Designing a minibinder against a Microbacteriaceae protein

Our target is an N-acetyltransferase domain-containing protein from Microbacteriaceae.

Target sequence: MTDQTGDSGQTGDSGPEPTGNTVDVRDNPGEQRFEAWFGGELAGIAFYQLQAGQLTFTHTEVQPGFEGHGIGGALANGALTAARASGAPVVPLCPFIADYIRKHPAFLDLVPGPVQKRLEL

Starting binder sequence: DEREFLLEIYEILSKELFKSFREEQYYKKRAGKNKELRRKYERAKRRYETIKRIKNEFIEAYILQ

Predicted structure:
């Protein structure tokens, strides 16, 4: 039997540890934030508010000492990719995420038209 | 102007939220069964949750319209 359904559970914690030199972006929906892990350490977060199916990014920060490893870009890319997969419209109140979208307009279609106009995207 | 003032409040809440997040994480990682550290963790957790709620309510009331 090919195992097309064996990937649905999160009950088996077999070591989600990142492999050190890559940025692992995770959604933590219980805390309403995306987390960027680097070398087993929490290197950055993007807080969000999920309301009526809309994903509003409210604050993004990279921890001191993690500059130069692409943490912010990986965090933005991972969060926006997850939003696309979920079908949630995005409201980027966080300046970092808004600026990332300006530089990566493939994500612009996630932002509702009125929000694009308001934020000058 | 009023929009600039609201954005200033937004920035203050964002900074306090991240500061409280770091404090909560610091004690969460270290508390174990130590009573004093567990008390510090629970206080830090309450503060983090309070600031998160306040910021969410502020955004709903004044930013998202």
């Amino acid at each position: 039997m090919t195992d097309q359904t064996g990937d649905s559970g999160q009950t088996g914690d077999s070591g989600p540890e990142p492999t050190g030199n890559t940025v692992d972006v995770r959604d933590n929906p219980g805390e309403q934030r995306f987390e960027a892990w680097f070398g087993g350490e929490l290197a950055g977060i993007a807080f969000y508010q999920l309301q009526a199916g809309q994903l509003t990014f409210t604050h993004t920060e990279v921890q001191p000492g993690f500059e130069g490893h692409g943490i912010g870009g990986a965090l933005a890319n991972g969060a926006l990719t997850a939003a696309r997969a979920s079908g949630a419209p995005v409201v980027p109140l966080c300046p970092f995420i808004a600026d990332y979208i300006r530089k990566h307009p493939a994500f612009l279609d996630l932002v509702p038209g009125p929000v694009q106009k308001r934020l000058e995207l | 102007d009023e929009r600039e003032f609201l954005l200033e409040i937004y920035e203050i809440l964002s900074k306090e939220l991240f500061k409280s997040f770091r404090e909560e994480q610091y004690y969460k990682k270290r508390a174990g069964k130590n009573k004093e550290l567990r008390r510090k963790y629970e206080r830090a957790k309450r503060r983090y949750e309070t600031i998160k709620r306040i910021k969410n309510e502020f955004i709903e009331a004044y930013i998202l319209q």

Nothing here is measured in an experiment; both structures and binding effects are computational predictions.

Design 1. We begin with R22P, in the binder's first helix, and predicted binding is weaker. Arg22 only grazes the target's Gln63, and the proline version has no reliable pose. Proline lacks the backbone NH that helices use for hydrogen bonding, so it may distort this one. The starting sequence remains our working design.

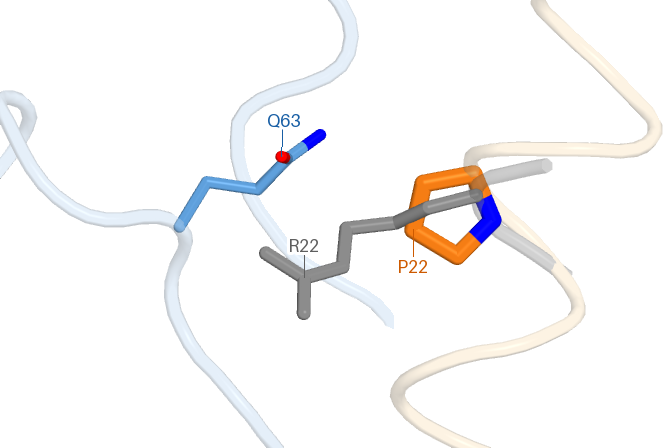
R22P, overlaid on the earlier pose, with the old side chain in gray, the new one in orange and target Gln63 in blue. Only one of the repeated predictions is pictured each time, with dashes for its possible hydrogen bonds; the text counts only contacts that most of the models share.

Design 2. Next come F21Y in the first helix and K52D in the second, and predicted affinity decreases sharply. Phe21 rests against the target's Arg33, Leu42, Ile45 and Phe47, while Lys52 forms a salt bridge with its Glu31. The new pose is uncertain. Aspartate could repel that glutamate, and tyrosine's hydroxyl could be awkward to bury, but we cannot separate the two effects.

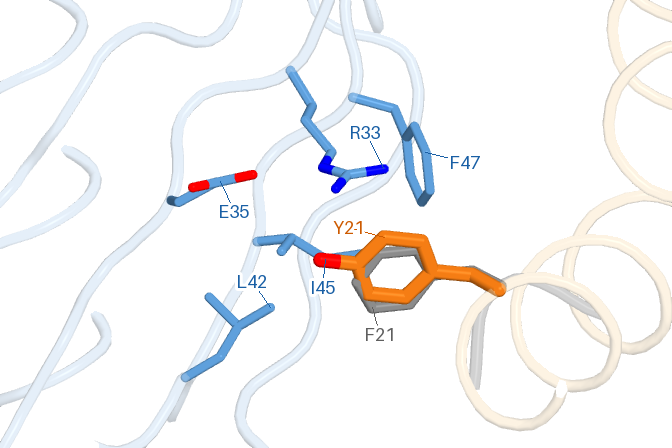
F21Y, overlaid on the earlier pose, with target Arg33, Glu35, Leu42, Ile45 and Phe47.

Design 3. I59L, in the second helix, comes out behind in the prediction. Ile59 lies against target Thr58, and with leucine the binder cannot be placed reliably. The two side chains are equally large and similarly oily, so shape is the likely difference.

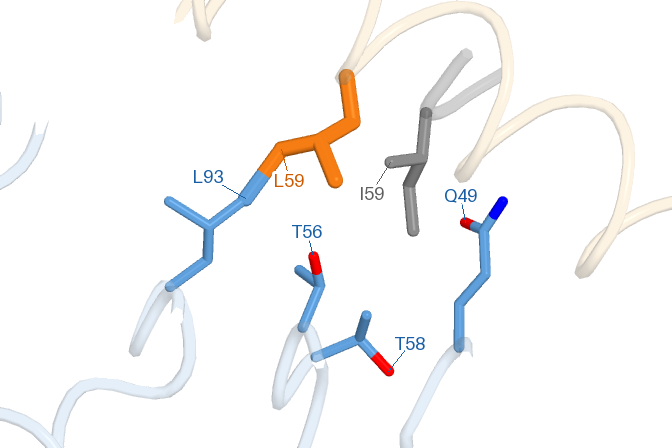
I59L with target Gln49, Thr56, Thr58 and Leu93.

Design 4. At the same position, I59T is predicted to bind more tightly and becomes the working design. Threonine gives up the packing against target Thr58 and just brushes Gln49 and Leu93, while the binder's Leu64 gains contact with target Thr56. Perhaps a smaller, more polar residue lets this end of the helix settle closer.

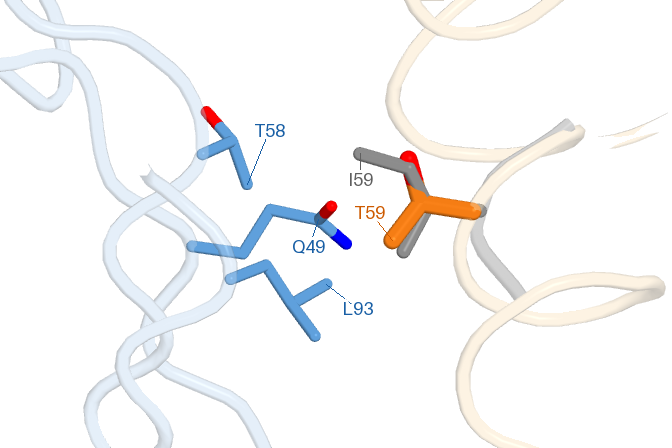
I59T with target Gln49, Thr58 and Leu93.

Design 5. Y10Q and R22T, both in the first helix, leave predicted binding about the same. Gln10 still leans on target Thr58 but lacks tyrosine's hydrogen bond to that backbone. Thr22 trades arginine's contact with target Pro64 for a faint one with Gln63. Elsewhere, binder Glu60 gains a hydrogen bond to target Gln51, while binder Lys55 loses its bond to the Thr58 backbone. Gains and losses may cancel, and neither mutation is kept.

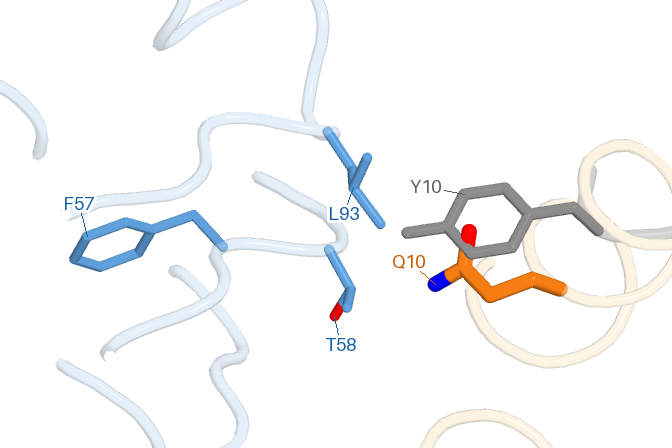
Y10Q with target Phe57, Thr58 and Leu93.

Design 6. With K52R and E60Y in the second helix, predicted affinity is essentially unchanged. Arg52 preserves lysine's salt bridge and backbone hydrogen bond with target Glu31 and adds some packing. Tyr60 lies against target Gln51, which glutamate hardly reached. The extra contact brings no evident benefit, so the working design stands.

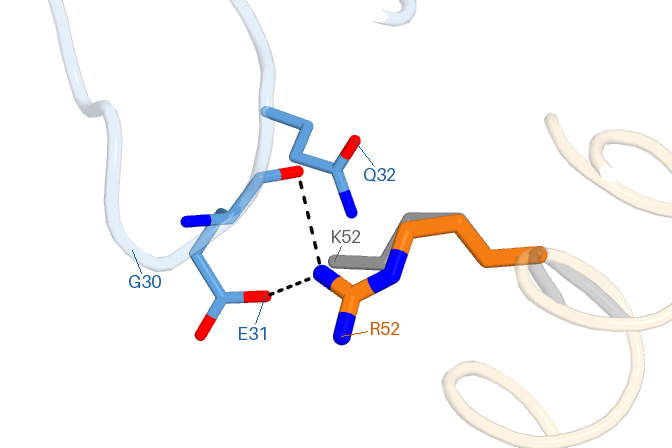
K52R with target Gly30, Glu31 and Gln32, the old binder overlaid on the new pose.

Design 7. N56A, also in the second helix, comes out level in the prediction. Alanine still sits against target Gln49, although a backbone hydrogen bond to that residue disappears. The asparagine seems dispensable, but the working design stays as it is.

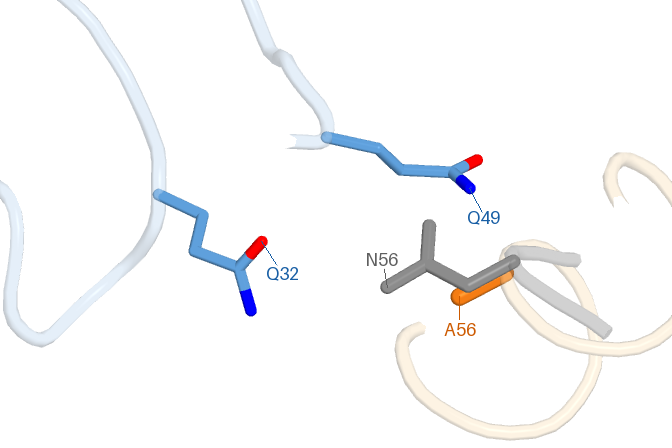
N56A with target Gln32 and Gln49.

Design 8. Back in the first helix, L17I is predicted to bind far more weakly. Leu17 presses against the ring of target Phe47, and the isoleucine version finds no dependable pose. Isoleucine branches closer to the backbone, so it may be unable to meet that ring in the same way.

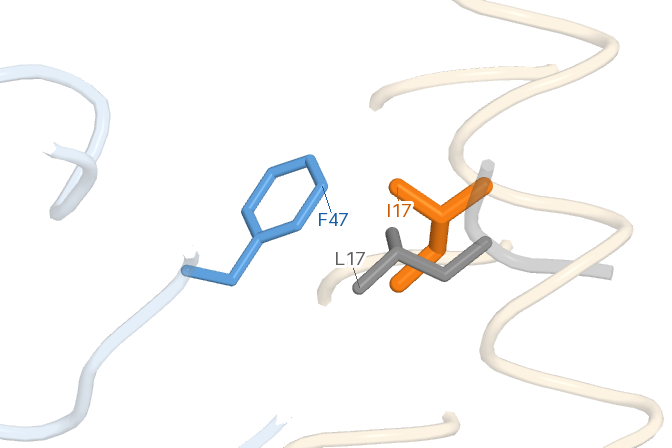
L17I with target Phe47.

Design 9. With R22F in the first helix, predicted binding is much weaker. In the working design Arg22 rests on target Pro64. A rigid aromatic ring may fit poorly where a flexible chain lay, but without a trustworthy pose we cannot check that.

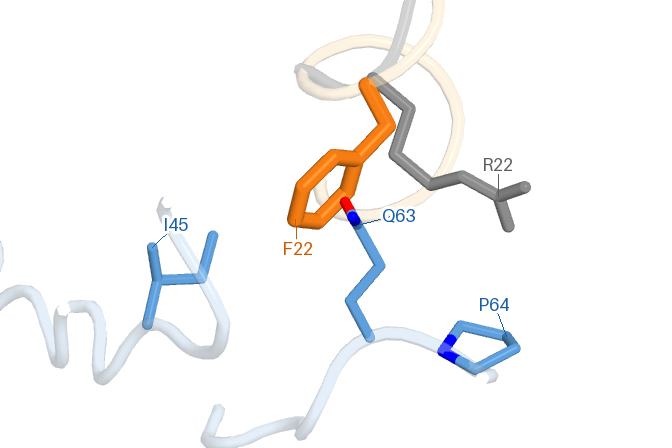
R22F with target Ile45, Gln63 and Pro64.

Design 10. Y10D in the first helix, together with Q65N at the binder's tail, comes out far behind in the prediction. Tyr10 packs against target Thr58 and hydrogen-bonds to its backbone, whereas Gln65 only skims target Arg118. The new pose is unreliable. A short, charged aspartate seems a poor stand-in for tyrosine, although this pair does not isolate it.

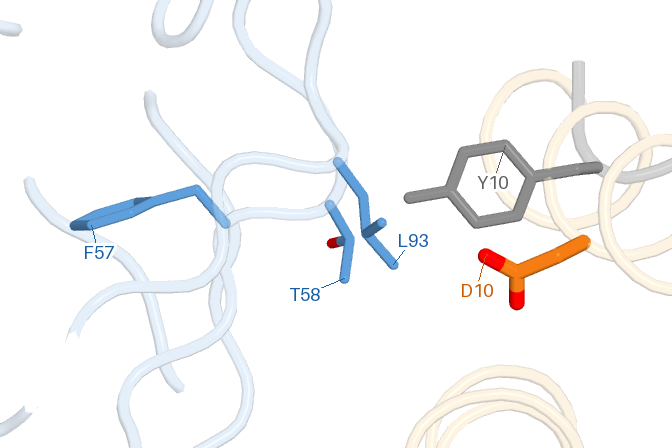
Y10D with target Phe57, Thr58 and Leu93.

Design 11. Now S14N in the first helix accompanies N56A in the second, and predicted affinity increases. Asn14 lies against target His59, as serine did, and Ala56 keeps only a light touch on target Gln49. Binder Lys55 shifts its hydrogen bond from the backbone of target Thr58 to the side chain. Since N56A alone was neutral, S14N probably makes the difference, by itself or with the alanine's help. Both are carried forward.

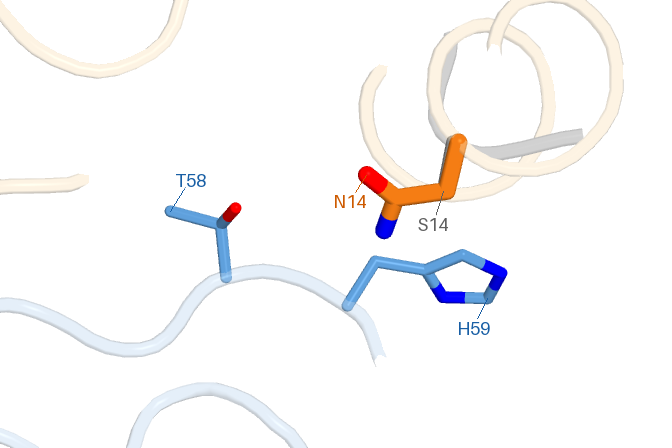
S14N with target Thr58 and His59.

Design 12. K45R, in the second helix, is predicted to bind better. Lysine scarcely reaches target Glu31, but arginine forms a salt bridge with it. The charge is the same, so the gain plausibly comes from arginine's longer reach and broader charged tip. Arg45 joins the working design.

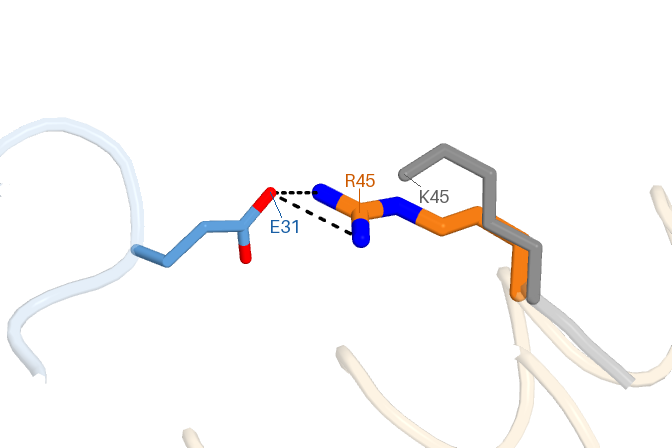
K45R with target Glu31.

Design 13. When N14T in the first helix is paired with T59Y in the second, predicted affinity decreases steeply. Asn14 and Thr59 rest on the target's His59 and Gln49, respectively, and their replacements yield no convincing pose. Trouble from a bulky tyrosine would fit a preference for something small at binder position 59, but Thr14 may contribute too.

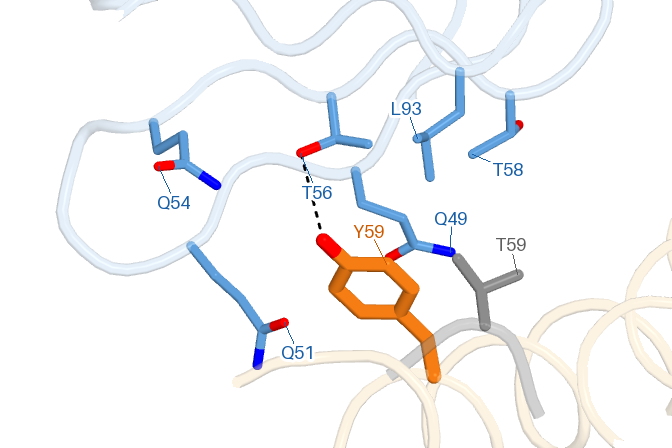
T59Y with target Gln49, Gln51, Thr56, Thr58 and Leu93.

Design 14. This design combines K55V and Y62L in the second helix with Q65N at the tail, and it is predicted to bind much worse. Valine cannot make lysine's hydrogen bond to target Thr58, and Leu62 and Asn65 pick up only glancing contacts. Binder Tyr10 also loses its bond to the Thr58 backbone, and binder Leu64 leaves target Leu93. A new bond from binder Tyr48 to target Glu31 apparently cannot compensate. The losses around Thr58 are a plausible cause, though no single mutation can be blamed.

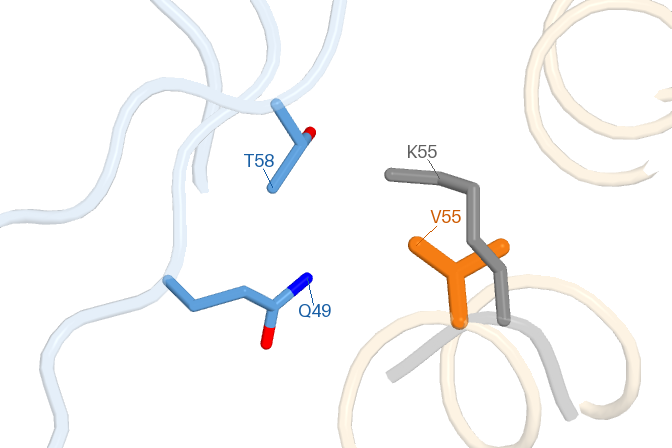
K55V with target Gln49 and Thr58.

Design 15. For Y10L, in the first helix, predicted binding is weaker. Leucine loses both the packing and the backbone hydrogen bond at target Thr58. Binder Leu64 also slips off target Leu93, although binder Thr59 gains a bond to target Gln49. Recall that glutamine kept the packing and was tolerated in design 5, so staying in contact with Thr58 may matter more than the hydrogen bond itself.

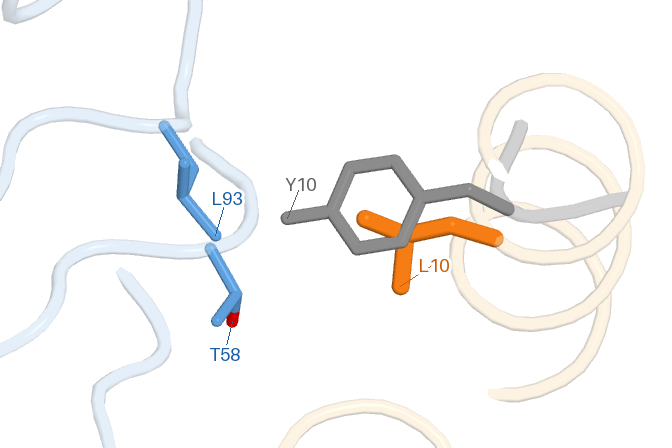
Y10L with target Thr58 and Leu93.

Design 16. E8K, F21A and R22I, all in the first helix, together come out ahead in the prediction. Position 8 makes no lasting target contact either way. Ala21 surrenders most of phenylalanine's packing, while Ile22 lies against target Leu42 and Gln63 in place of arginine's Pro64 contact. Binder Phe18 now also reaches target Gly44, Phe47 and Val62, though some second-helix contacts fade. Removing one ring may let its neighbors fit more closely, but the credit belongs to the set, and all three are kept.

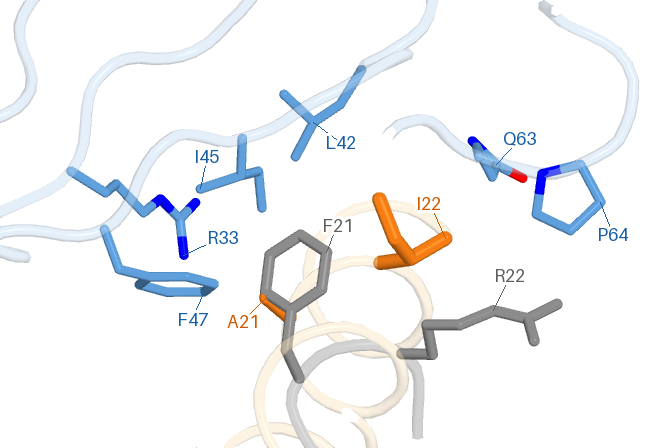
F21A and R22I with target Arg33, Leu42, Ile45, Phe47, Gln63 and Pro64.

Design 17. E49L in the second helix and Q65N at the tail make no appreciable difference to predicted binding. Neither position holds a stable target contact before or after, and neither mutation is kept. This hints that Q65N was not the main problem in designs 10 and 14.

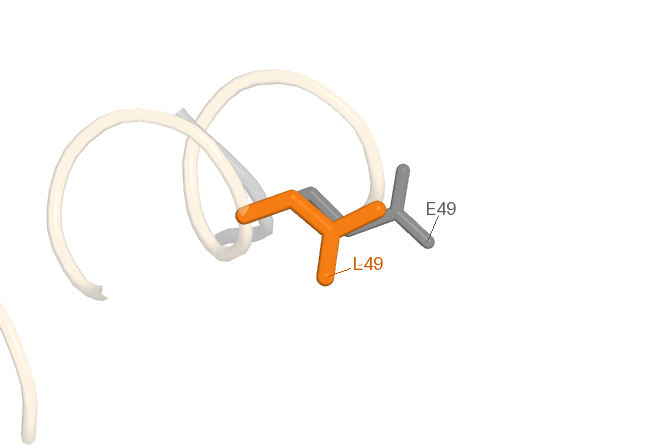
E49L, with no target residue near enough to be drawn.

The best overall is design 16, which is predicted to bind far more tightly than the start and has a confidently modelled interface. It carries E8K, S14N, F21A, R22I, K45R, N56A and I59T.

Final binder sequence: DEREFLLKIYEILNKELFKSAIEEQYYKKRAGKNKELRRKYERARRRYETIKRIKAEFTEAYILQ

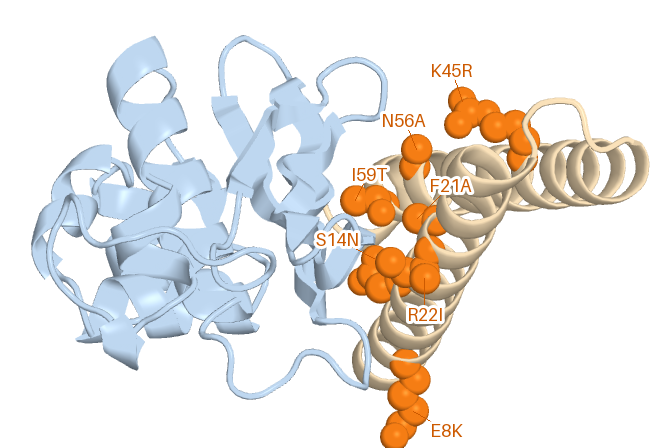
The final complex, with the target in pale blue, the binder in pale orange and the side chains that differ from the start as orange spheres.

So what does this target want? The predictions favor well-fitted hydrophobic side chains along its strands. In the binder's first helix, that means Leu17 on target Phe47, Phe18 across the patch around target Ile45 and Val62, and a small Ala21 paired with Ile22, which meets target Leu42.

They also favor polar partners around target Thr58 and His59, supplied by the binder's Tyr10, Lys55 and Asn14, with a small threonine at binder position 59. Target Glu31 suits long, positive side chains, namely arginine at binder position 45 and lysine or arginine at 52. In the final model, binder Tyr48 adds hydrogen bonds to target Glu31 and Arg33, and binder Lys29 and Arg30 pair with target Glu41, though no design varies those three binder residues.

In the binder, the predictions argue against proline or phenylalanine at 22, isoleucine at 17, and leucine at 10 or 59. Aspartate at 10 or 52, valine at 55 and tyrosine at 59 also look unfavorable, but that evidence comes only from combined mutations.